The target was a PqqD family protein from Mycobacteriaceae, or possibly one domain of it: MTDDLQGIDPLDDHDYLVRATLDDEVVTIRVHAAPEIVLDIAGEQADELSVVAATLDYLGKRQRFDELPGQLDLDDVACAYDGYIRDMRRQFATHEA

The starting design was a minibinder of 73 residues: SKKEKFELKKKFIQQVIFEAGIKSWMLVSRAAKAFNSVADSAKSFEVIPLKGEVKAIFYLKDGSSKTFFIPIN

Backbone model:
């Protein structure tokens, strides 16, 4: 596996541009970090960028990055993956400890 | 409430995936857009598999309904 996050750039309105490499190709994904989802996962002091990065890592373990849409909302991830919020909350609770 | 809306959306998305027989982000995105357009007024839904698509019927708080056809591919 050569799937690696190359970078995440903040945009306006809780949007982030994620760049990843997939088998020598650059994949870009525009991620909307829905504030209510970020709050539910990591609390009010959460770093939105960290939640976005953790989300892409979560999805990368379950599918290839080129299978993701060019635009992704964390709300939709939570609807599509039943265990997503629980798994993210566990990850961020340990990180904060 | 926001929590009730999210739970209804989640149930709807999961039912679309089940009836379509696949999980793809194209399908999820299309289903989410349909739900979001009626999110404030929808109280329940029905999802019916068709050939190459799913039919989503939202039953609204005012007693009316709104229908979407969501392509699977």
């Amino acid at each position: 596996m050569t799937d690696d996050l190359q970078g995440i750039d903040p945009l306006d309105d809780h949007d982030y541009l994620v760049r990843a490499t997939l088998d020598d190709e650059v994949v870009t994904i525009r991620v909307h970090a829905a504030p209510e989802i970020v709050l539910d996962i990591a609390g009010e002091q959460a770093d939105e960028l960290s939640v976005v990065a953790a989300t892409l890592d979560y999805l990368g373990k379950r599918q290839r990055f080129d299978e993701l849409p060019g635009q992704l909302d964390l709300d939709d991830v939570a609807c599509a993956y039943d265990g997503y919020i629980r798994d993210m909350r566990r990850q961020f609770a340990t990180h904060e400890a | 409430s926001k929590k009730e809306k999210f739970e209804l959306k989640k149930k709807f998305i999961q039912q679309v995936i089940f009836e379509a027989g696949i999980k793809s982000w194209m399908l999820v995105s299309r289903a989410a857009k349909a739900f979001n357009s009626v999110a404030d007024s929808a109280k329940s839904f029905e999802v019916i598999p068709l050939k190459g698509e799913v039919k989503a019927i939202f039953y609204l708080k005012d007693g009316s309904s709104k229908t979407f056809f969501i392509p699977i591919n």

The site centered on a short target helix, where the acidic D75 and D76 preceded a largely nonpolar stretch, V77 to A80, with Y81 and D82 in the loop beyond. Binder helix 1 met this segment through F6, K9, K10, I13 and Q14, all of which touched target C79. Binder K23, in a loop, hydrogen-bonded to the backbone of target A80. From binder helix 2, V28 rested on that same alanine, and W25 reached a neighboring patch around target L68, P69 and L72. All structures and effects on binding described here were computed, not measured.

## Round 1: Q14->K

The replacement Q14->K, in helix 1, was predicted to destabilize the complex. The glutamine had hydrogen-bonded to the backbone of target C79 and A80, whereas the lysine variant could not be placed reliably. A positive charge was apparently no substitute for the amide, even near acidic residues.

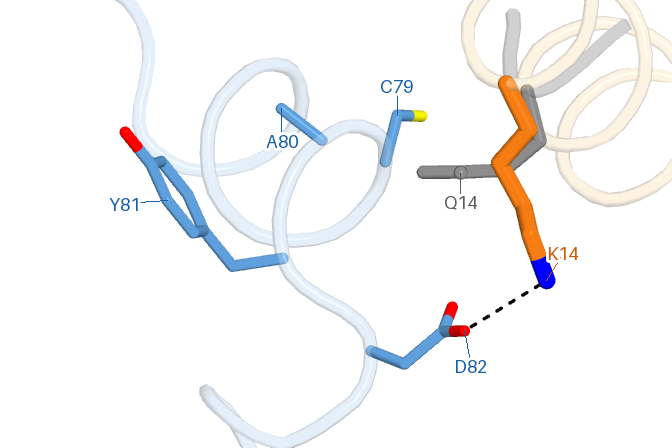
Q14->K beside target C79, A80, Y81 and D82, with the old side chain in gray, the new one in orange and target residues in blue. Dashes in these pictures mark polar contacts in a single prediction; a bond that most other predictions lack is treated as absent in the text.

## Round 2: W25->K

With W25->K in helix 2, predicted binding was weaker. The tryptophan had hydrogen-bonded to target Q63 and lain against L68, P69, L72, D76, V77, A80 and Y81. No dependable model emerged for the variant, plausibly because a charged amine is costly to remove from water onto so nonpolar a surface.

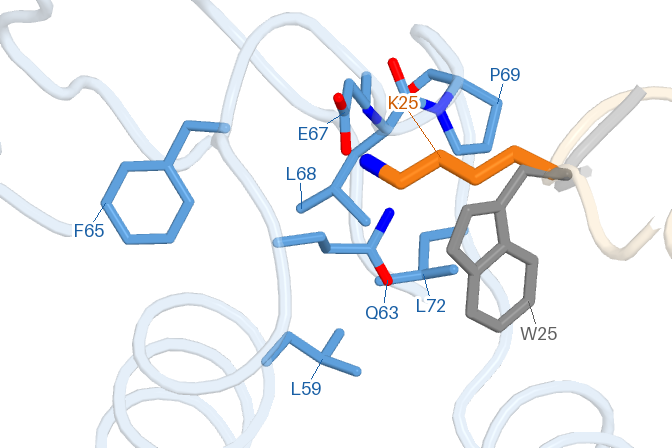
W25->K laid onto the earlier design's pose, with target residues including Q63, L68, P69 and L72.

## Round 3: K9->E

Reversing a charge in helix 1 with K9->E was computed to be unfavorable. The lysine had formed salt bridges with target D75 and D76 while touching C79. The variant's position was uncertain, but a glutamate here would be expected to repel both aspartates.

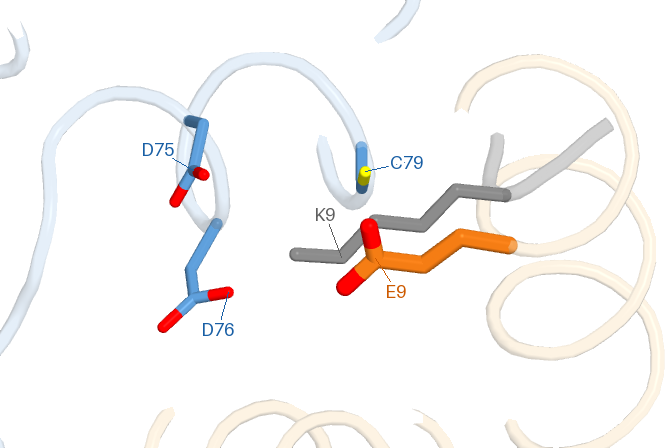
K9->E with target D75, D76 and C79.

## Round 4: F6->N

F6->N, also in helix 1, gave a poorer predicted binder. The phenyl ring had covered target D75, A78 and C79, and the asparagine variant found no well-defined fit. A small polar amide probably could not supply the same nonpolar surface. The starting design remained the current lead.

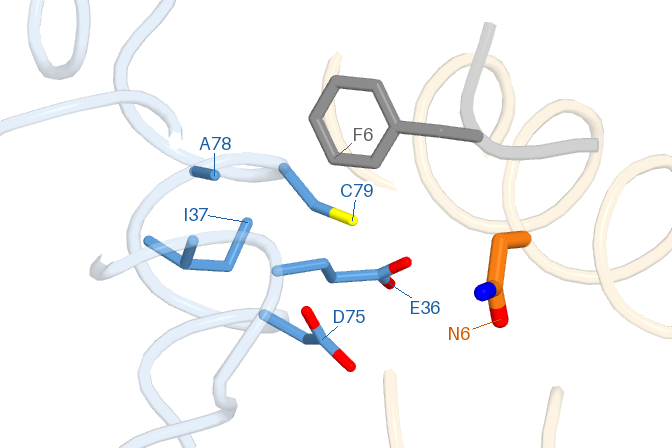
F6->N with target E36, I37, D75, A78 and C79.

## Round 5: A32->S

Predicted binding was improved by A32->S in helix 2. The alanine had only grazed target D76; the serine hydrogen-bonded to it, and binder V28 also came to rest against that aspartate. A hydroxyl adds a donor with little bulk, which likely suited a carboxylate already within reach. This variant became the current lead.

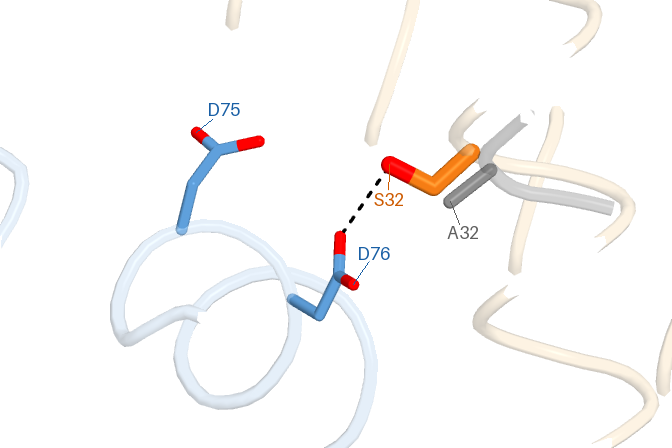
A32->S with target D75 and D76.

## Round 6: K10->R

K10->R in helix 1 left predicted binding essentially unchanged. Arginine preserved the lysine's salt bridge to target D82 and its contact with C79, although it no longer packed against D82. Either long cation seemed able to do the job, and the current lead kept its lysine.

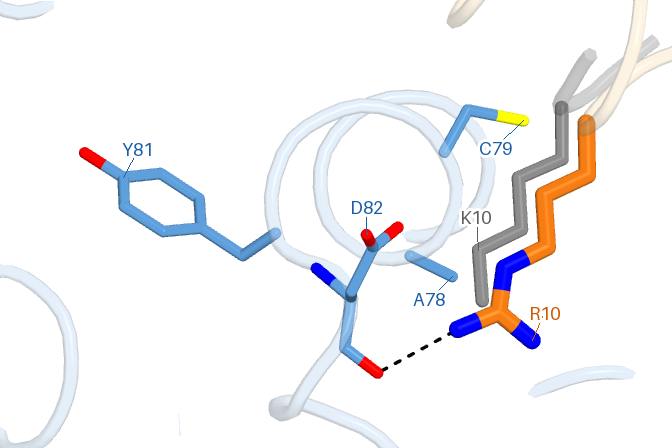
K10->R with target A78, C79, Y81 and D82.

## Round 7: Q14->V

Q14->V reduced predicted binding. In the current lead, the glutamine hydrogen-bonded to the backbone of target C79, which a valine side chain cannot do, and the variant had no trustworthy placement. Together with round 1, this suggested that the position depended on an amide of the appropriate reach.

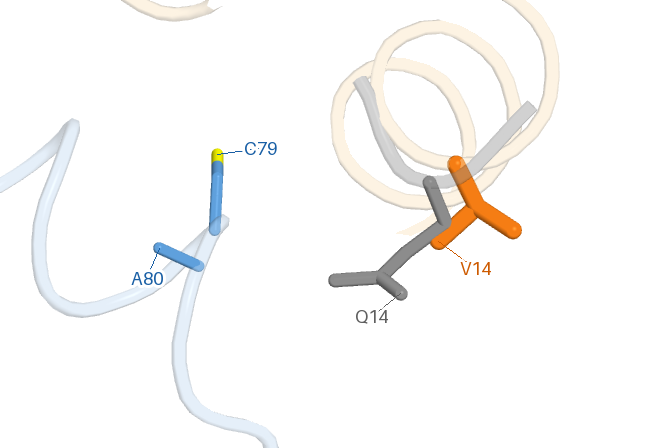
Q14->V with target C79 and A80.

## Round 8: V28->K

V28->K in helix 2 was predicted to destabilize the complex severely. The valine had sat against target D76 and A80, and no clear binding mode was found with lysine. Although the aspartate offered an opposite charge, the space was probably too tight for a long, charged side chain.

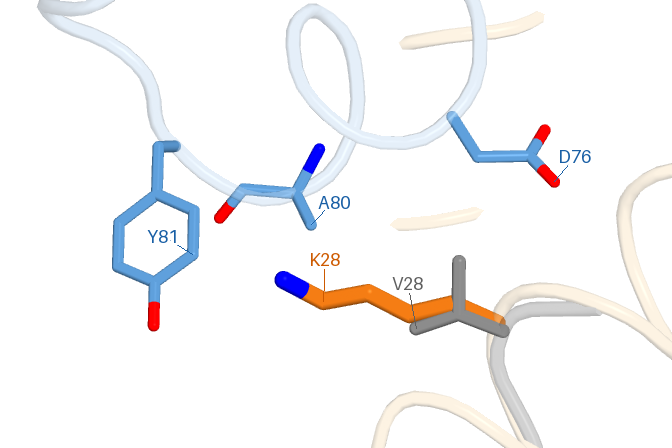
V28->K superimposed on the earlier design's pose, with target D76, A80 and Y81.

## Round 9: F6->L

After F6->L, predicted binding was about the same. In the current lead, the ring lay against target I37, A78 and C79, while leucine merely brushed I37 and C79. The contacts did not explain why this loss was tolerated, but an aromatic ring appeared dispensable. The replacement was not carried forward.

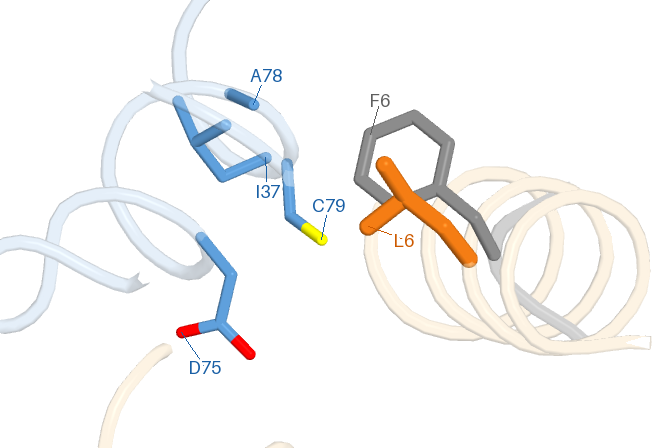
F6->L with target I37, D75, A78 and C79.

## Round 10: K9->M

The K9->M variant was a poorer predicted binder than the current lead. Methionine retained the contact with target C79 but gave up the salt bridges to D75 and D76. Because it resembles lysine in shape yet is neutral, the result implied that the positive charge itself contributed, and that avoiding the likely repulsion of round 3 was not enough.

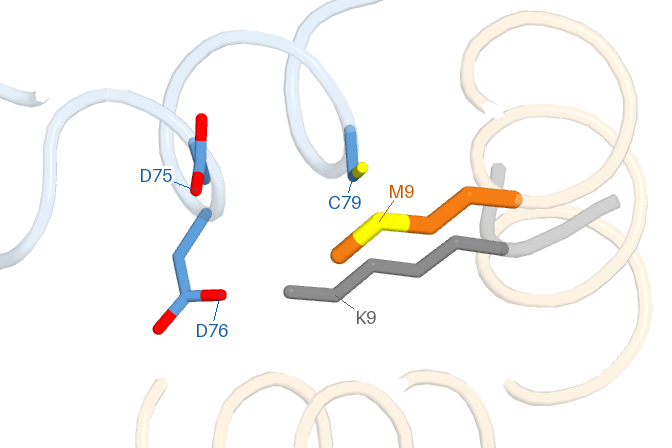
K9->M with target D75, D76 and C79.

## Round 11: F6->V

Predicted binding was weaker with F6->V. The phenylalanine had reached target I37, A78 and C79, whereas the valine variant could not be positioned with confidence. Since leucine had been tolerated and asparagine had not, the position seemed to need length as well as nonpolar character. Valine's lower helix propensity may also have mattered.

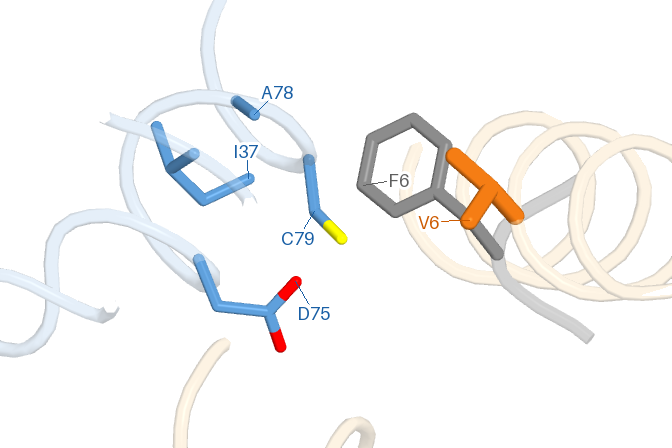
F6->V with target I37, D75, A78 and C79.

## Round 12: K10->N

K10->N was computed to be strongly unfavorable. The lysine had lain along target C79 and D82 and paired with the latter's charge; with asparagine, the arrangement of the complex was unresolved. Unlike arginine, asparagine is short and neutral, so lost reach, lost charge or both could have been responsible.

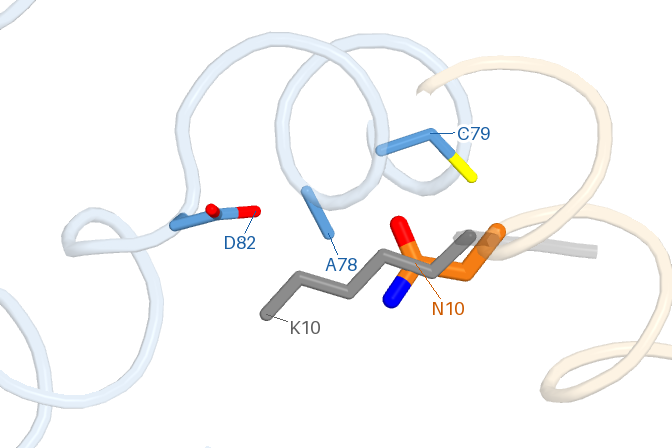
K10->N with target A78, C79 and D82.

## Round 13: I13->Y

I13->Y in helix 1 was predicted to destabilize the complex. The isoleucine had pressed against target C79, and the variant yielded no reliable geometry. With several binder side chains already gathered around that cysteine, there may have been no room for a phenol ring.

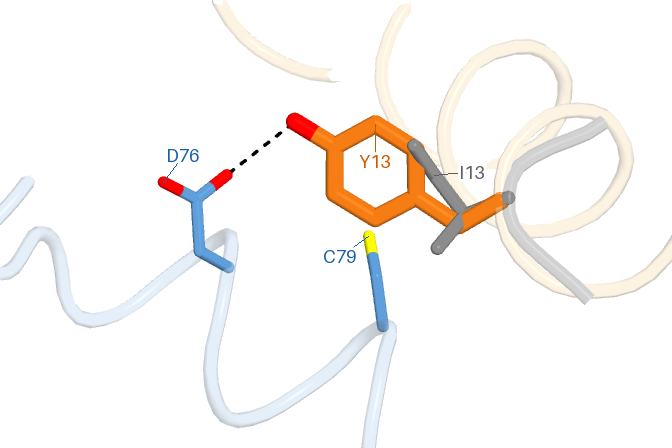
I13->Y with target D76 and C79.

## Round 14: W25->M

With W25->M, predicted binding was much stronger. Methionine kept the packing against target Q63, L68, P69, D76, V77 and Y81, but lost the hydrogen bond to Q63 and the contacts with L72 and A80. Elsewhere, binder I17 gained contact with target A80, and binder M26 with target E67 and L68, while binder F6 parted from target A78.

A slimmer, flexible side chain may have let the neighboring residues settle closer to the target. Lysine is also slim and flexible, so the contrast with round 2 suggested that the side chain had to stay nonpolar. This variant, which retained S32, became the current lead.

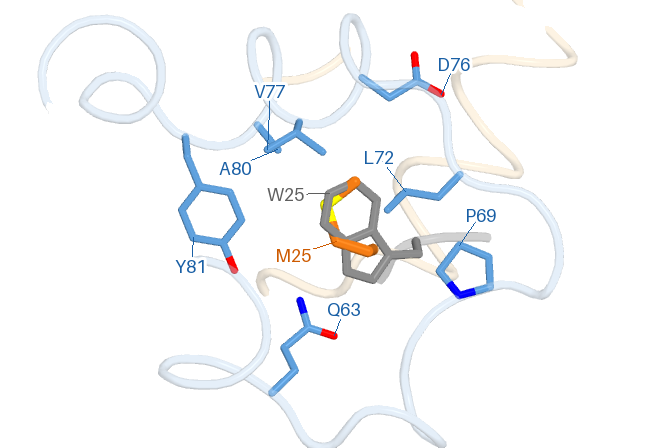
W25->M with target Q63, P69, L72, D76, V77, A80 and Y81.

## Round 15: V28->L

V28->L sharply reduced predicted binding. Valine had touched both target D76 and A80, but leucine touched only A80. Binder M25 also lost its contact with target Y81, and a salt bridge between binder K2 and target E36 disappeared. As both lysine and leucine had fared badly here, size was the likely common cause: a longer side chain may have wedged the surfaces apart.

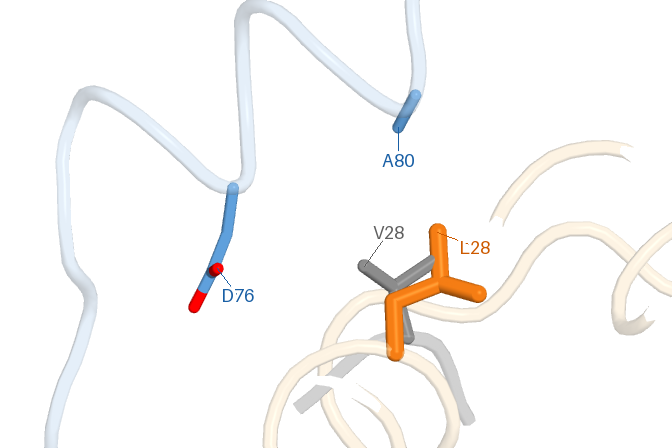
V28->L with target D76 and A80.

## Round 16: I22->V

The loop replacement I22->V was computed to be roughly neutral. Neither side chain made persistent contact with the target, which probably explained why removing one carbon mattered so little. The current lead kept I22.

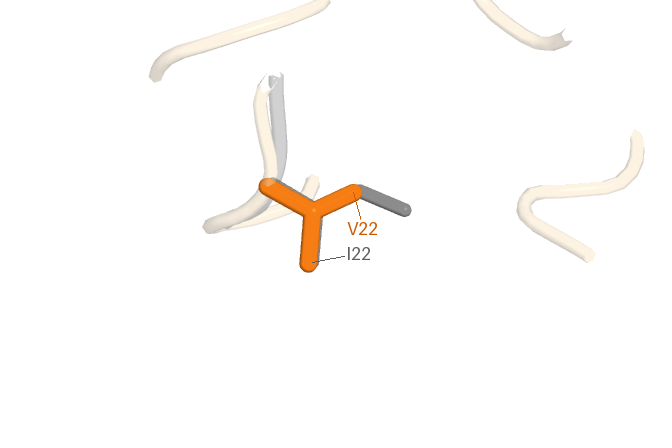
I22->V, with no target residue near enough to be drawn.

## Round 17: K51->R

K51->R, in another loop, made no appreciable difference to predicted binding and was not adopted. Neither residue steadily engaged the target. The salt bridge from binder K2 to target E36 was lost again, suggesting that it contributed little and was not the main cause of the decline in round 15.

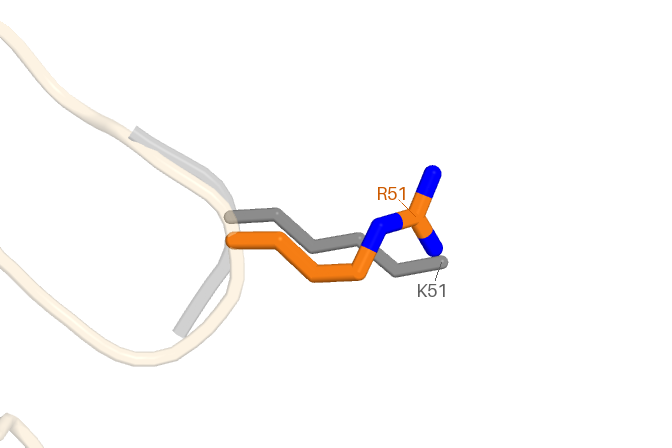
K51->R, with no target residue close enough to show.

## Round 18: D40->N

D40->N in helix 2 produced a far poorer predicted binder. The aspartate had made no lasting contact with the target, and the variant could not be modelled in a definite position, so the contacts did not explain the result. An effect on the binder's own fold was one possibility.

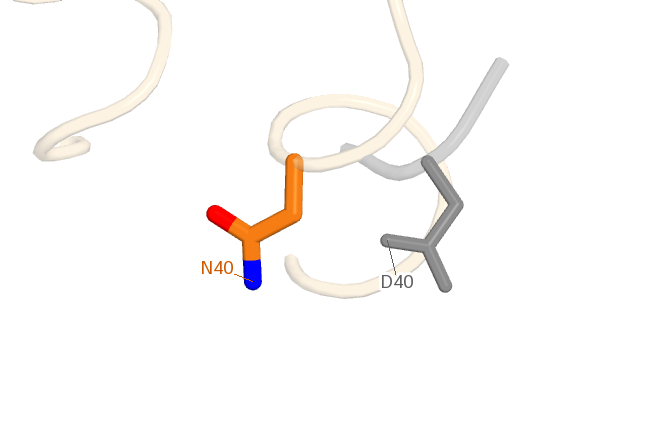
D40->N laid onto the earlier design's pose, with no target residue near enough to be drawn.

## The final design

The best design overall carried A32->S + W25->M and was a far better predicted binder than the start, with a confidently modelled interface: SKKEKFELKKKFIQQVIFEAGIKSMMLVSRASKAFNSVADSAKSFEVIPLKGEVKAIFYLKDGSSKTFFIPIN

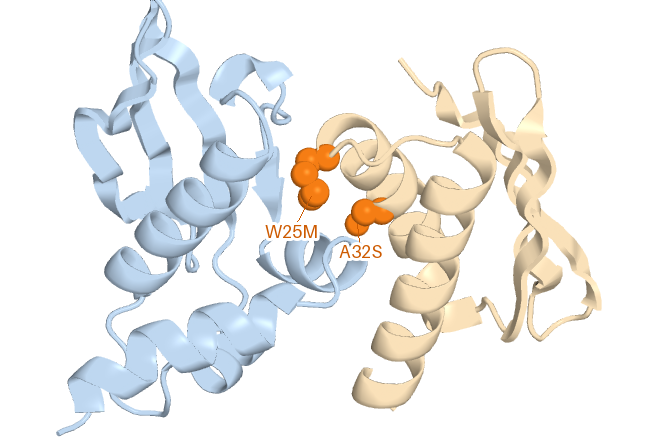
The whole final complex, with the target in pale blue, the binder in pale orange and the side chains that differ from the start as orange spheres.

The predictions favored a binder that covered target C79 and A80 with nonpolar surface while pairing with the acids on either side. On binder helix 1, this meant a sizeable hydrophobic residue, phenylalanine or leucine, at position 6 and isoleucine rather than tyrosine at 13. It also meant lysine at 9 for target D75 and D76, lysine or arginine at 10 for target D82, and glutamine at 14 for the target backbone.

On binder helix 2, the predictions favored a flexible, nonpolar methionine at 25, a compact valine at 28, and a serine at 32 to hydrogen-bond with target D76. They argued against removing the positive charge at binder position 9 or 10, placing a short side chain at 6, giving up the amide at 14, putting lysine at 25, or adding bulk at 13 or 28. They also favored keeping the binder's aspartate at 40, although it made no steady contact with the target.